Designing a minibinder against NirD

The target is NirD, the small subunit of a bacterial nitrite reductase. Its sequence is: MPKPSQTPPWQIVCHADDLQLNAGVAVRAHGAQVAIFLTENALYAIDNIDPSCSAAVLSRGIVGDINGRLVVASPMYKQHFCLTTGQCLEDETMSVRPWPVHRGPDGSIEIGPCDNSNHEDAHHAQQRV

Its binding site combines several strands, short helical segments and a neighbouring patch of loops. The starting binder, 66 residues long, is: QSSPYEYTKISRGEWVEENIEIIAEAYAKEYEIDINSELFKELKKRAKIFLNAGEFDGIEEFLKNR

The predicted pose of the binder on its target:
Amino acid sequence: MPKPSQTPPWQIVCHADDLQLNAGVAVRAHGAQVAIFLTENALYAIDNIDPSCSAAVLSRGIVGDINGRLVVASPMYKQHFCLTTGQCLEDETMSVRPWPVHRGPDGSIEIGPCDNSNHEDAHHAQQRV
Amino acid sequence: QSSPYEYTKISRGEWVEENIEIIAEAYAKEYEIDINSELFKELKKRAKIFLNAGEFDGIEEFLKNR
């Protein structure tokens, strides 16, 4: 008897026509709200929730480049989140999850499962890793 | 109108309705506005207008200049 062993599939969430250069689109995927950005012909996706205020606003932020890193500036507090790593540039303790994102051959935009192994705790690092 | 992305893509109007309370409460906390006050009701009303227009800075300007 096969065990139910499922990883979440890539989920189609919008179409390439919904995207505009240097602007964000908010979608629901994998039980999360995700912001998708198109920048210079590359796609990026991060959590839409700004962790400093718990509002899902990052899709409305301003996309930019700081020292060669692509970022989005939160409209609430103007902090910058790296589009590839999710790290806040101004506050090392703050980050969002980056999400795998892909444009399919028919123009569909797909969000894959993210690696969120660190999201659940602020345990002391010397405890394990 | 139904679309293939009805359950995944979030429209601006839907986004505003889902986030207005959280956004308004975040600003109220920062500016020490009682969430049971008439001022908070006015903040929410104005914030909804600004968010539907895509003008986040308008909310902060309202609060700083009131």
């Amino acid at each position: 008897m096969p065990k139910p062993s499922q990883t979440p599939p890539w989920q189609i969430v919008c179409h390439a026509d919904d995207l505009q250069l240097n602007a964000g689109v908010a979608v629901r995927a994998h039980g999360a709200q995700v912001a998708i950005f198109l920048t210079e012909n590359a796609l990026y996706a991060i959590d839409n929730i700004d962790p400093s205020c718990s509002a899902a606003v990052l899709s409305r932020g301003i996309v930019g480049d700081i020292n060669g890193r692509l970022v989005v500036a939160s409209p609430m507090y103007k902090q910058h989140f790296c589009l590839t790593t999710g790290q806040c540039l101004e506050d090392e303790t703050m980050s969002v999850r980056p999400w795998p994102v892909h444009r399919g051959p028919d123009g569909s935009i797909e969000i894959g499962p993210c690696d969120n192994s660190n999201h659940e705790d602020a345990h002391h690092a010397q405890q394990r890793v | 109108q139904s679309s293939p992305y009805e359950y995944t893509k979030i429209s601006r109007g839907e986004w505003v309705e889902e986030n207005i309370e959280i956004i308004a409460e975040a600003y109220a906390k920062e500016y020490e506005i009682d969430i049971n006050s008439e001022l908070f009701k006015e903040l929410k009303k104005r914030a909804k207008i600004f968010l539907n227009a895509g003008e986040f800075d308008g909310i902060e300007e309202f609060l700083k200049n009131r």

The binder's N-terminal loop lies along the target's strands around Val13 and Arg28, while its first helix crosses the target's loops around Ala56 and Met76. All structures and binding outcomes here are computed, and none is measured. Each design is compared with the best one so far, called the reference.

The first design has asparagine in place of Tyr5, isoleucine in place of Lys9 and arginine in place of Tyr27; predicted binding is enhanced. In the binder's loop, Ile9 trades a salt bridge to target Asp18 for packing against Cys14, Asp18 and Val25. Asn5 gives up the target strand from Ile12 to His15, but binder Tyr7 takes over most of it. In the helix, Arg27 keeps the contact with target Met76 and adds hydrogen bonds to the backbone of Pro75 and Met76. No single change can be credited, and all three enter the reference.

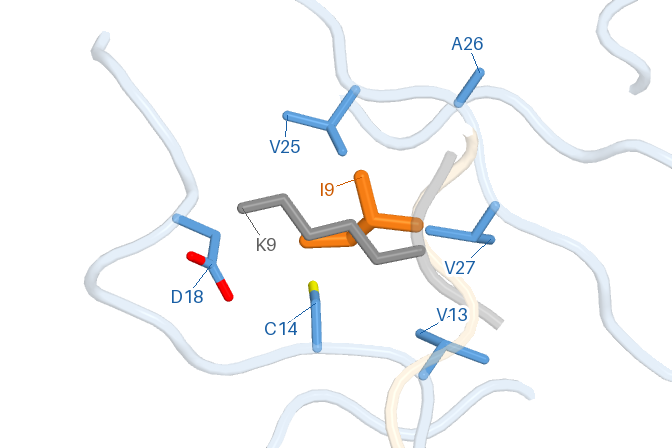
Isoleucine in place of Lys9 near target Cys14, Asp18 and Val25, with the old side chain gray, the new one orange and target residues blue. Here and below, any dashes link polar atoms that lie close in one sampled model; only those that persist from model to model count as bonds in the text.

Of the reference and a design with histidine in place of Ala26 and aspartate in place of Glu30, the better predicted binder is the new design, by far. Both old helix residues only graze the target. His26 now rests against target Cys53 and Met76 and hydrogen-bonds to the Cys53 backbone and Tyr77, while Asp30 packs against and hydrogen-bonds to the same tyrosine. The pair seems to secure an underused patch, and both changes are kept.

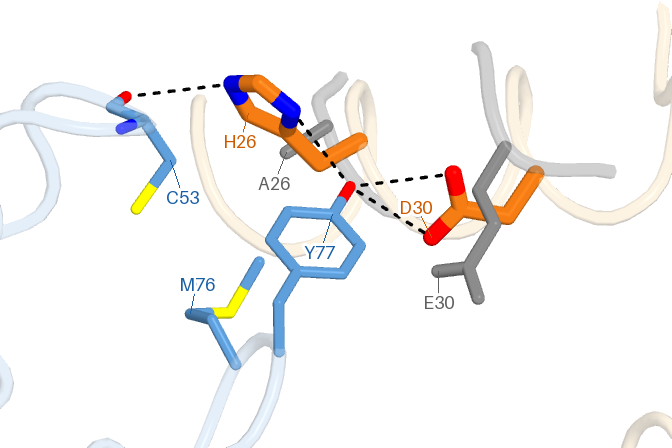
Histidine in place of Ala26 and aspartate in place of Glu30, with target Cys53, Met76 and Tyr77.

With serine in place of Thr8 and lysine in place of His26, the binder is expected to bind much less tightly. Ser8, in the loop, keeps its backbone pairing with target Arg28 but loses that with Val13, and binder Tyr7 loses packing nearby. Lys26 touches the same patch as histidine without its hydrogen bonds, suggesting that filling the space is not enough.

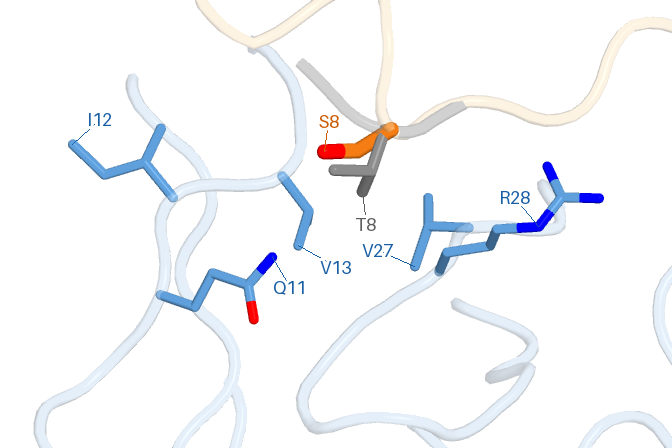
Serine in place of Thr8, with target Val13 and Arg28.

The next design has serine in place of Pro4 and alanine in place of Arg12; predicted binding improves. Position 4 makes no lasting target contact either way. Binder Arg12, in the first helix, sits near target Arg60, so alanine plausibly relieves repulsion between positive charges. Binder Trp15 also gains packing against target Ala56. Both changes join the reference.

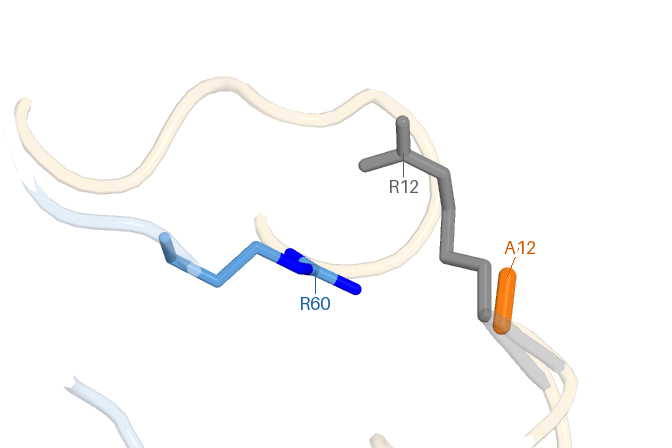
Alanine in place of Arg12, with target Arg60.

Between the reference and a design with tyrosine in place of Thr8 and glutamate in place of His26, the prediction strongly favors the reference. Of threonine's contacts, Tyr8 retains only the backbone pairing with target Arg28. Glu26 still hydrogen-bonds to target Tyr77 but loses the bond to the Cys53 backbone, perhaps because a carboxylate, unlike histidine, has no hydrogen to donate.

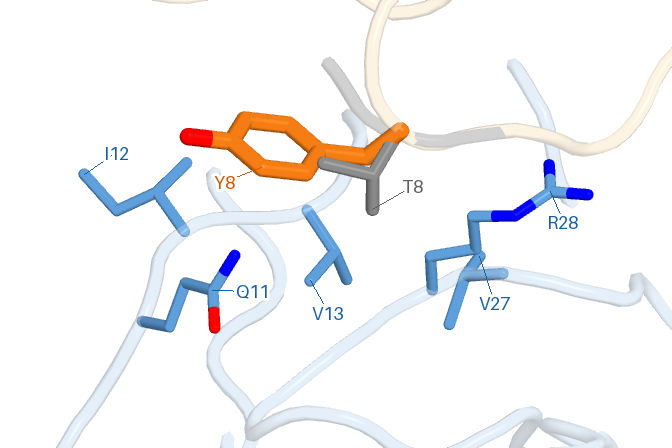
Tyrosine in place of Thr8, with target Val13 and Arg28.

With glutamate in place of His26 and leucine in place of Ile35, binding is expected to be much weaker. Loop position 35 has no stable target contact before or after. Suspicion therefore falls on Glu26, which again lacks the bond to target Cys53, although binder Tyr7 also loses some strand packing.

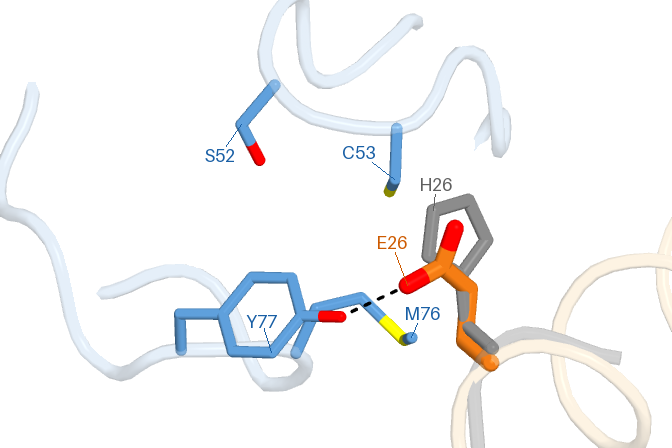
Glutamate in place of His26, with target Cys53, Met76 and Tyr77.

Another design has proline in place of Ser2 and arginine in place of Lys64; predicted binding is roughly preserved. These positions lie near the binder's two ends, and neither the old nor the new residues engage the target consistently. The reference stays as it is.

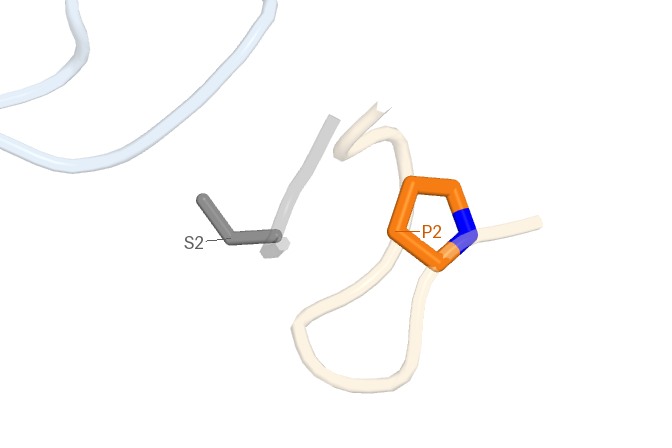
Proline in place of Ser2, with the old binder laid onto the new pose and no target residue close enough to draw.

Of the reference and a design with aspartate in place of Trp15 and asparagine in place of Asp30, the reference is the far better predicted binder. In the reference, Trp15 lies against target Ala56, Val57 and Arg60 and hydrogen-bonds to the Ala56 backbone, while Asp30 holds target Tyr77. The variant cannot be placed reliably on the target, so its contacts are unknown. Exchanging a broad aromatic ring for a small charged group is a plausible cause.

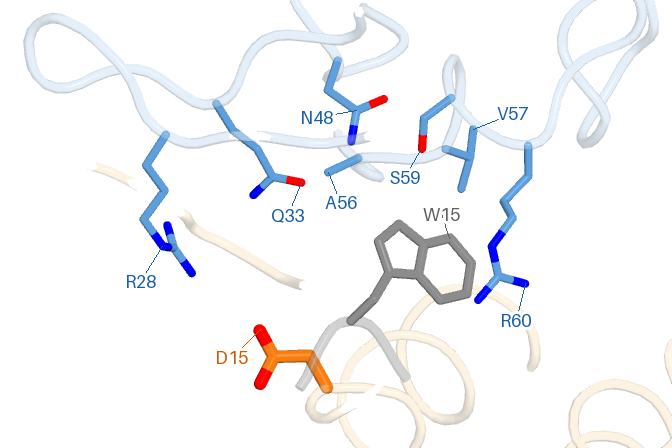
Aspartate in place of Trp15, laid onto the earlier design's pose, with target Ala56, Val57 and Arg60.

With leucine in place of Glu21 and lysine in place of both Glu42 and Arg46, the binder is expected to hold much less tightly. None of these positions, in the first and second helices, contacts the target steadily in either design. Binder Tyr7 loses some packing and Thr8 its backbone pairing with target Val13, but the contacts do not explain how the changes cause this.

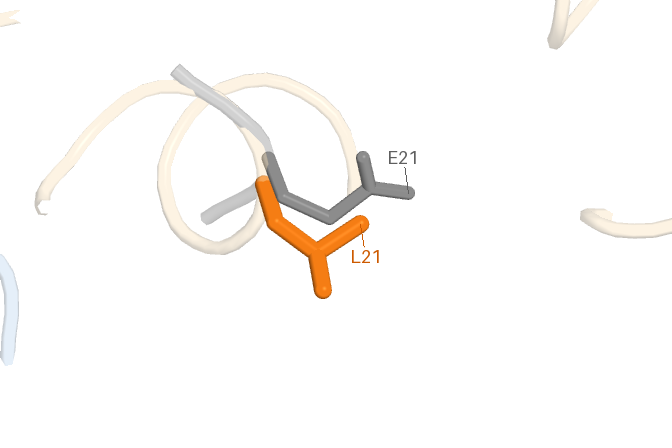
Leucine in place of Glu21, with no target residue close enough to draw.

Now take glutamate in place of His26 and leucine in place of Asp30; predicted binding is greatly diminished. Glu26 loses the hydrogen bond to target Cys53. Leu30, whose side chain cannot hydrogen-bond, only brushes target Tyr77. This patch appears to need well-placed polar groups.

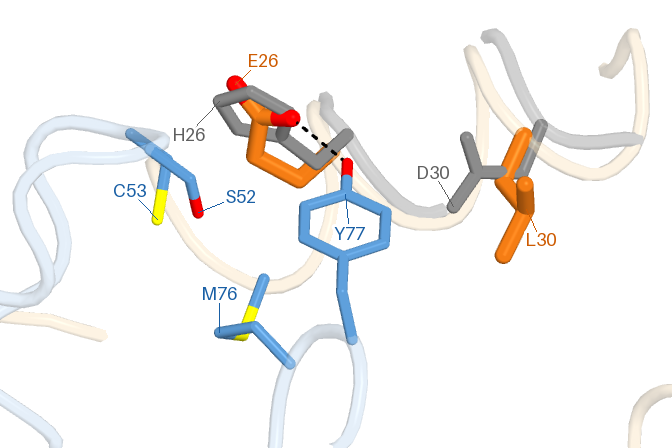
Glutamate in place of His26 and leucine in place of Asp30, with target Cys53, Met76 and Tyr77.

Set against a design with glutamate in place of both Thr8 and His26, the reference is predicted to bind far better. Glu8 touches target Val13 but no longer pairs with its backbone, and binder Tyr7 loses part of its packing. Glu26 again misses the bond to target Cys53, so both regions may contribute.

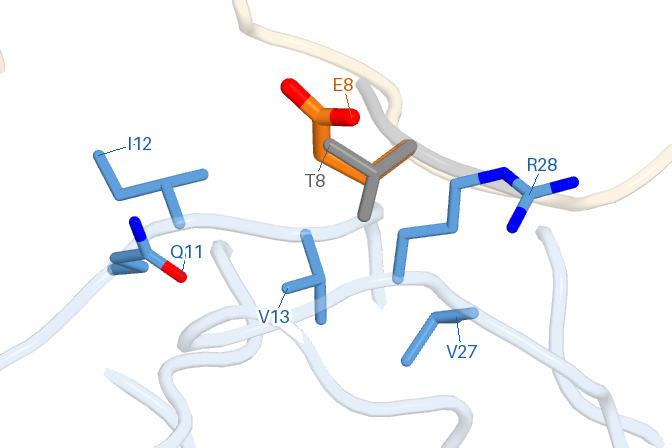
Glutamate in place of Thr8, with target Val13 and Arg28.

With serine in place of Thr8 and lysine in place of His26, this time on the current reference, binding is expected to be much weaker. Here Ser8 keeps threonine's hydrogen bonds, whereas Lys26 loses those to target Cys53 and Tyr77. That points toward position 26, though binder Tyr7, Ile22 and Ile23 also lose some packing.

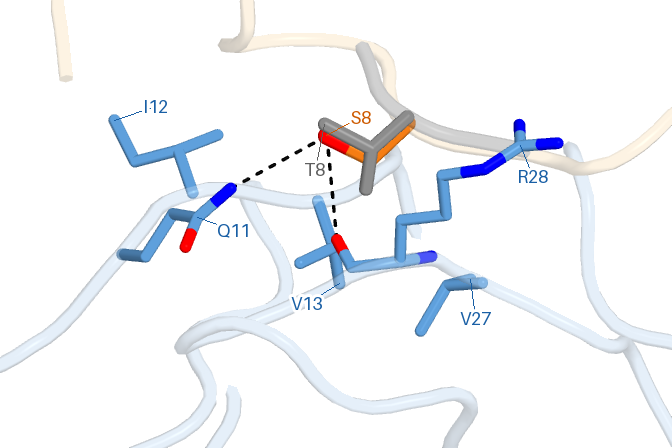
Serine in place of Thr8, with target Ile12, Val13 and Arg28.

The next design has valine in place of Asn19 and isoleucine in place of Arg27; predicted binding falls sharply. Both original helix residues hydrogen-bond to the target's backbone, Asn19 at Ala56 and Arg27 at Pro75 and Met76. Hydrocarbon side chains cannot do this, which may be why no dependable bound arrangement emerges.

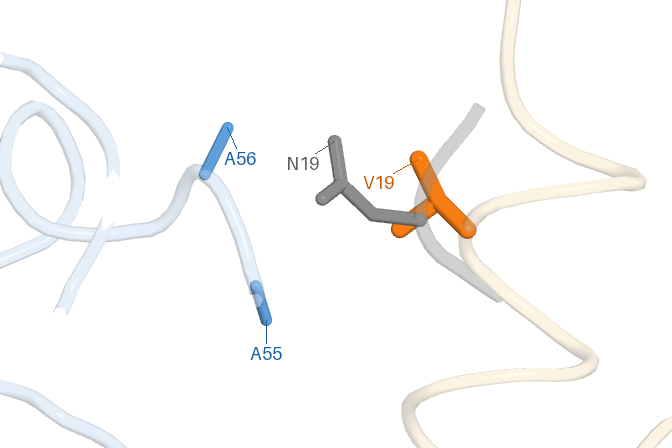
Valine in place of Asn19, laid onto the earlier design's pose, with target Ala55 and Ala56.

Of the reference and a design with lysine in place of Ile9 and proline in place of Ile22, the better predicted binder is the reference. Lys9 restores the salt bridge to target Asp18 and pairs with the Val13 backbone, but loses Cys14. Pro22 keeps target Ala55 but loses Ser54. Proline also tends to distort helices, so either change could be responsible.

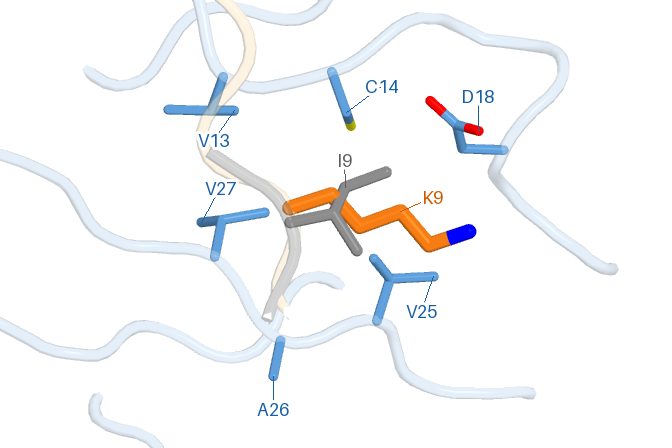
Lysine in place of Ile9, with target Val13, Cys14, Asp18 and Val25.

With asparagine in place of Thr8 and lysine in place of His26, the binder is expected to bind far less tightly. Asn8 keeps the hydrogen bonds to target Arg28 but not the pairing with Val13. Lys26 once more packs without hydrogen-bonding, and binder Arg27 loses its bond to target Pro75. Lysine can donate hydrogen bonds, so histidine's advantage may lie in the geometry of its rigid ring.

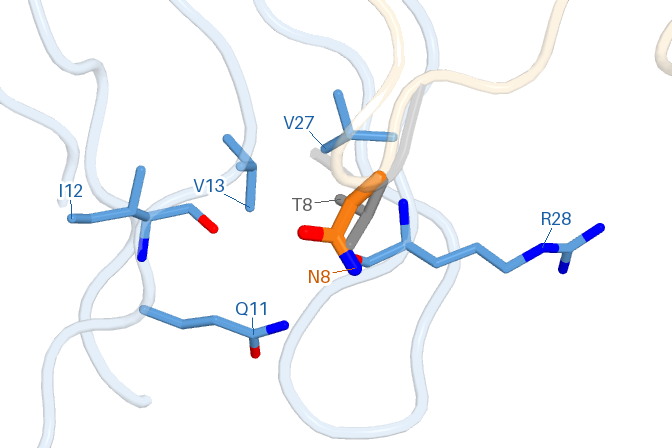
Asparagine in place of Thr8, with target Val13 and Arg28.

Consider lysine in place of Arg27 and phenylalanine in place of Tyr31; predicted binding is greatly reduced. Helix position 31 has no persistent target contact with either ring. Lys27 keeps the positive charge and the packing against target Met76, but loses the bonds to the Pro75 and Met76 backbone. Arginine's branched set of donors probably matters more than its charge.

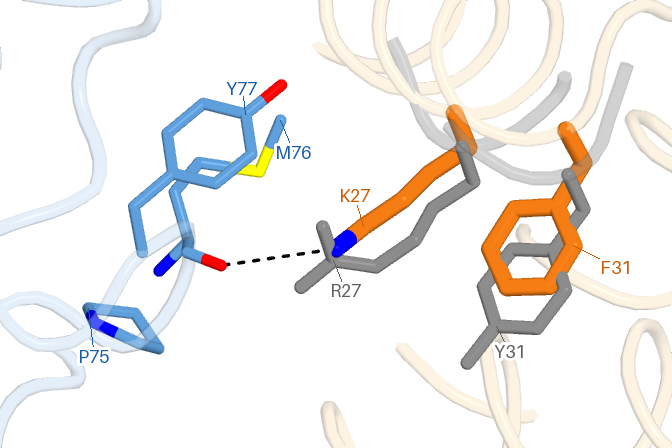
Lysine in place of Arg27 and phenylalanine in place of Tyr31, with target Pro75, Met76 and Tyr77.

Between the reference and a design with serine in place of Asn5 and glutamate in place of His26, the reference is much the better predicted binder. Asn5 only skims target Ile12, so serine, which makes no regular contact, gives up little. The likelier cause is again the missing bond from position 26 to target Cys53.

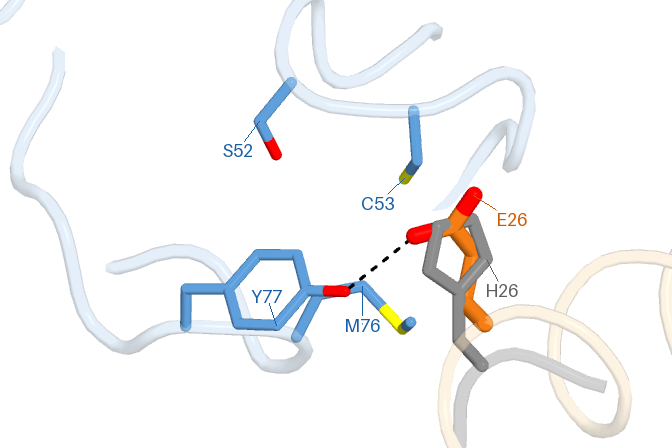
Glutamate in place of His26, with target Ser52, Cys53, Met76 and Tyr77.

The best design overall is thus the fourth, which carries Ser4, Asn5, Ile9, Ala12, His26, Arg27 and Asp30. It is predicted to bind far better than the start, through a confidently modelled interface. Its sequence is: QSSSNEYTIISAGEWVEENIEIIAEHRAKDYEIDINSELFKELKKRAKIFLNAGEFDGIEEFLKNR

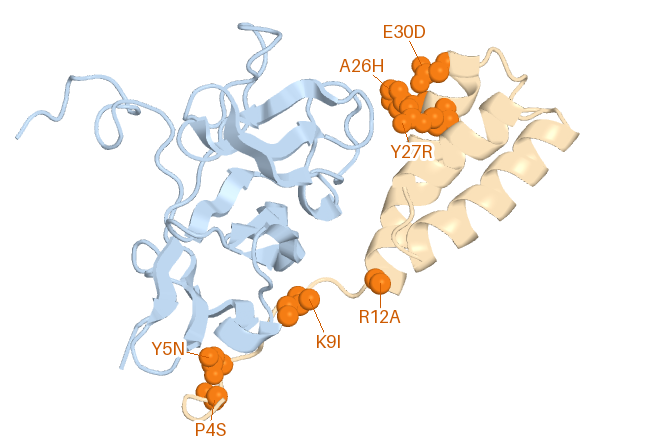
The whole final complex, with the target pale blue, the binder pale orange and side chains that differ from the start as orange spheres.

Along NirD's strands, the predictions favor a binder loop that pairs backbone to backbone, through Thr8 with target Val13 and Arg28 and through Ile10 with target Ala26. Aromatic Tyr7 and hydrophobic Ile9 and Ile10 supply the packing. Over the target's loops, the favored design lays bulky nonpolar side chains: Trp15, Ile22, Ile23 and Phe56. Its acidic residues meet the target's basic ones, Glu14 and Glu18 at Arg28 and Asp57 at Lys78, and its position 12 is small and neutral beside target Arg60.

The predictions also favor helix side chains that hydrogen-bond to the target's loops: Asn19, His26 and Arg27 to the backbone, and His26 and Asp30 to Tyr77. Because changes always come in groups, individual roles remain inferences, with histidine at 26 the best supported. The predictions argue against glutamate or lysine at 26, lysine at 27, purely hydrocarbon side chains at 19, 27 or 30, a small acid at 15, proline at 22 and a positive charge at 12.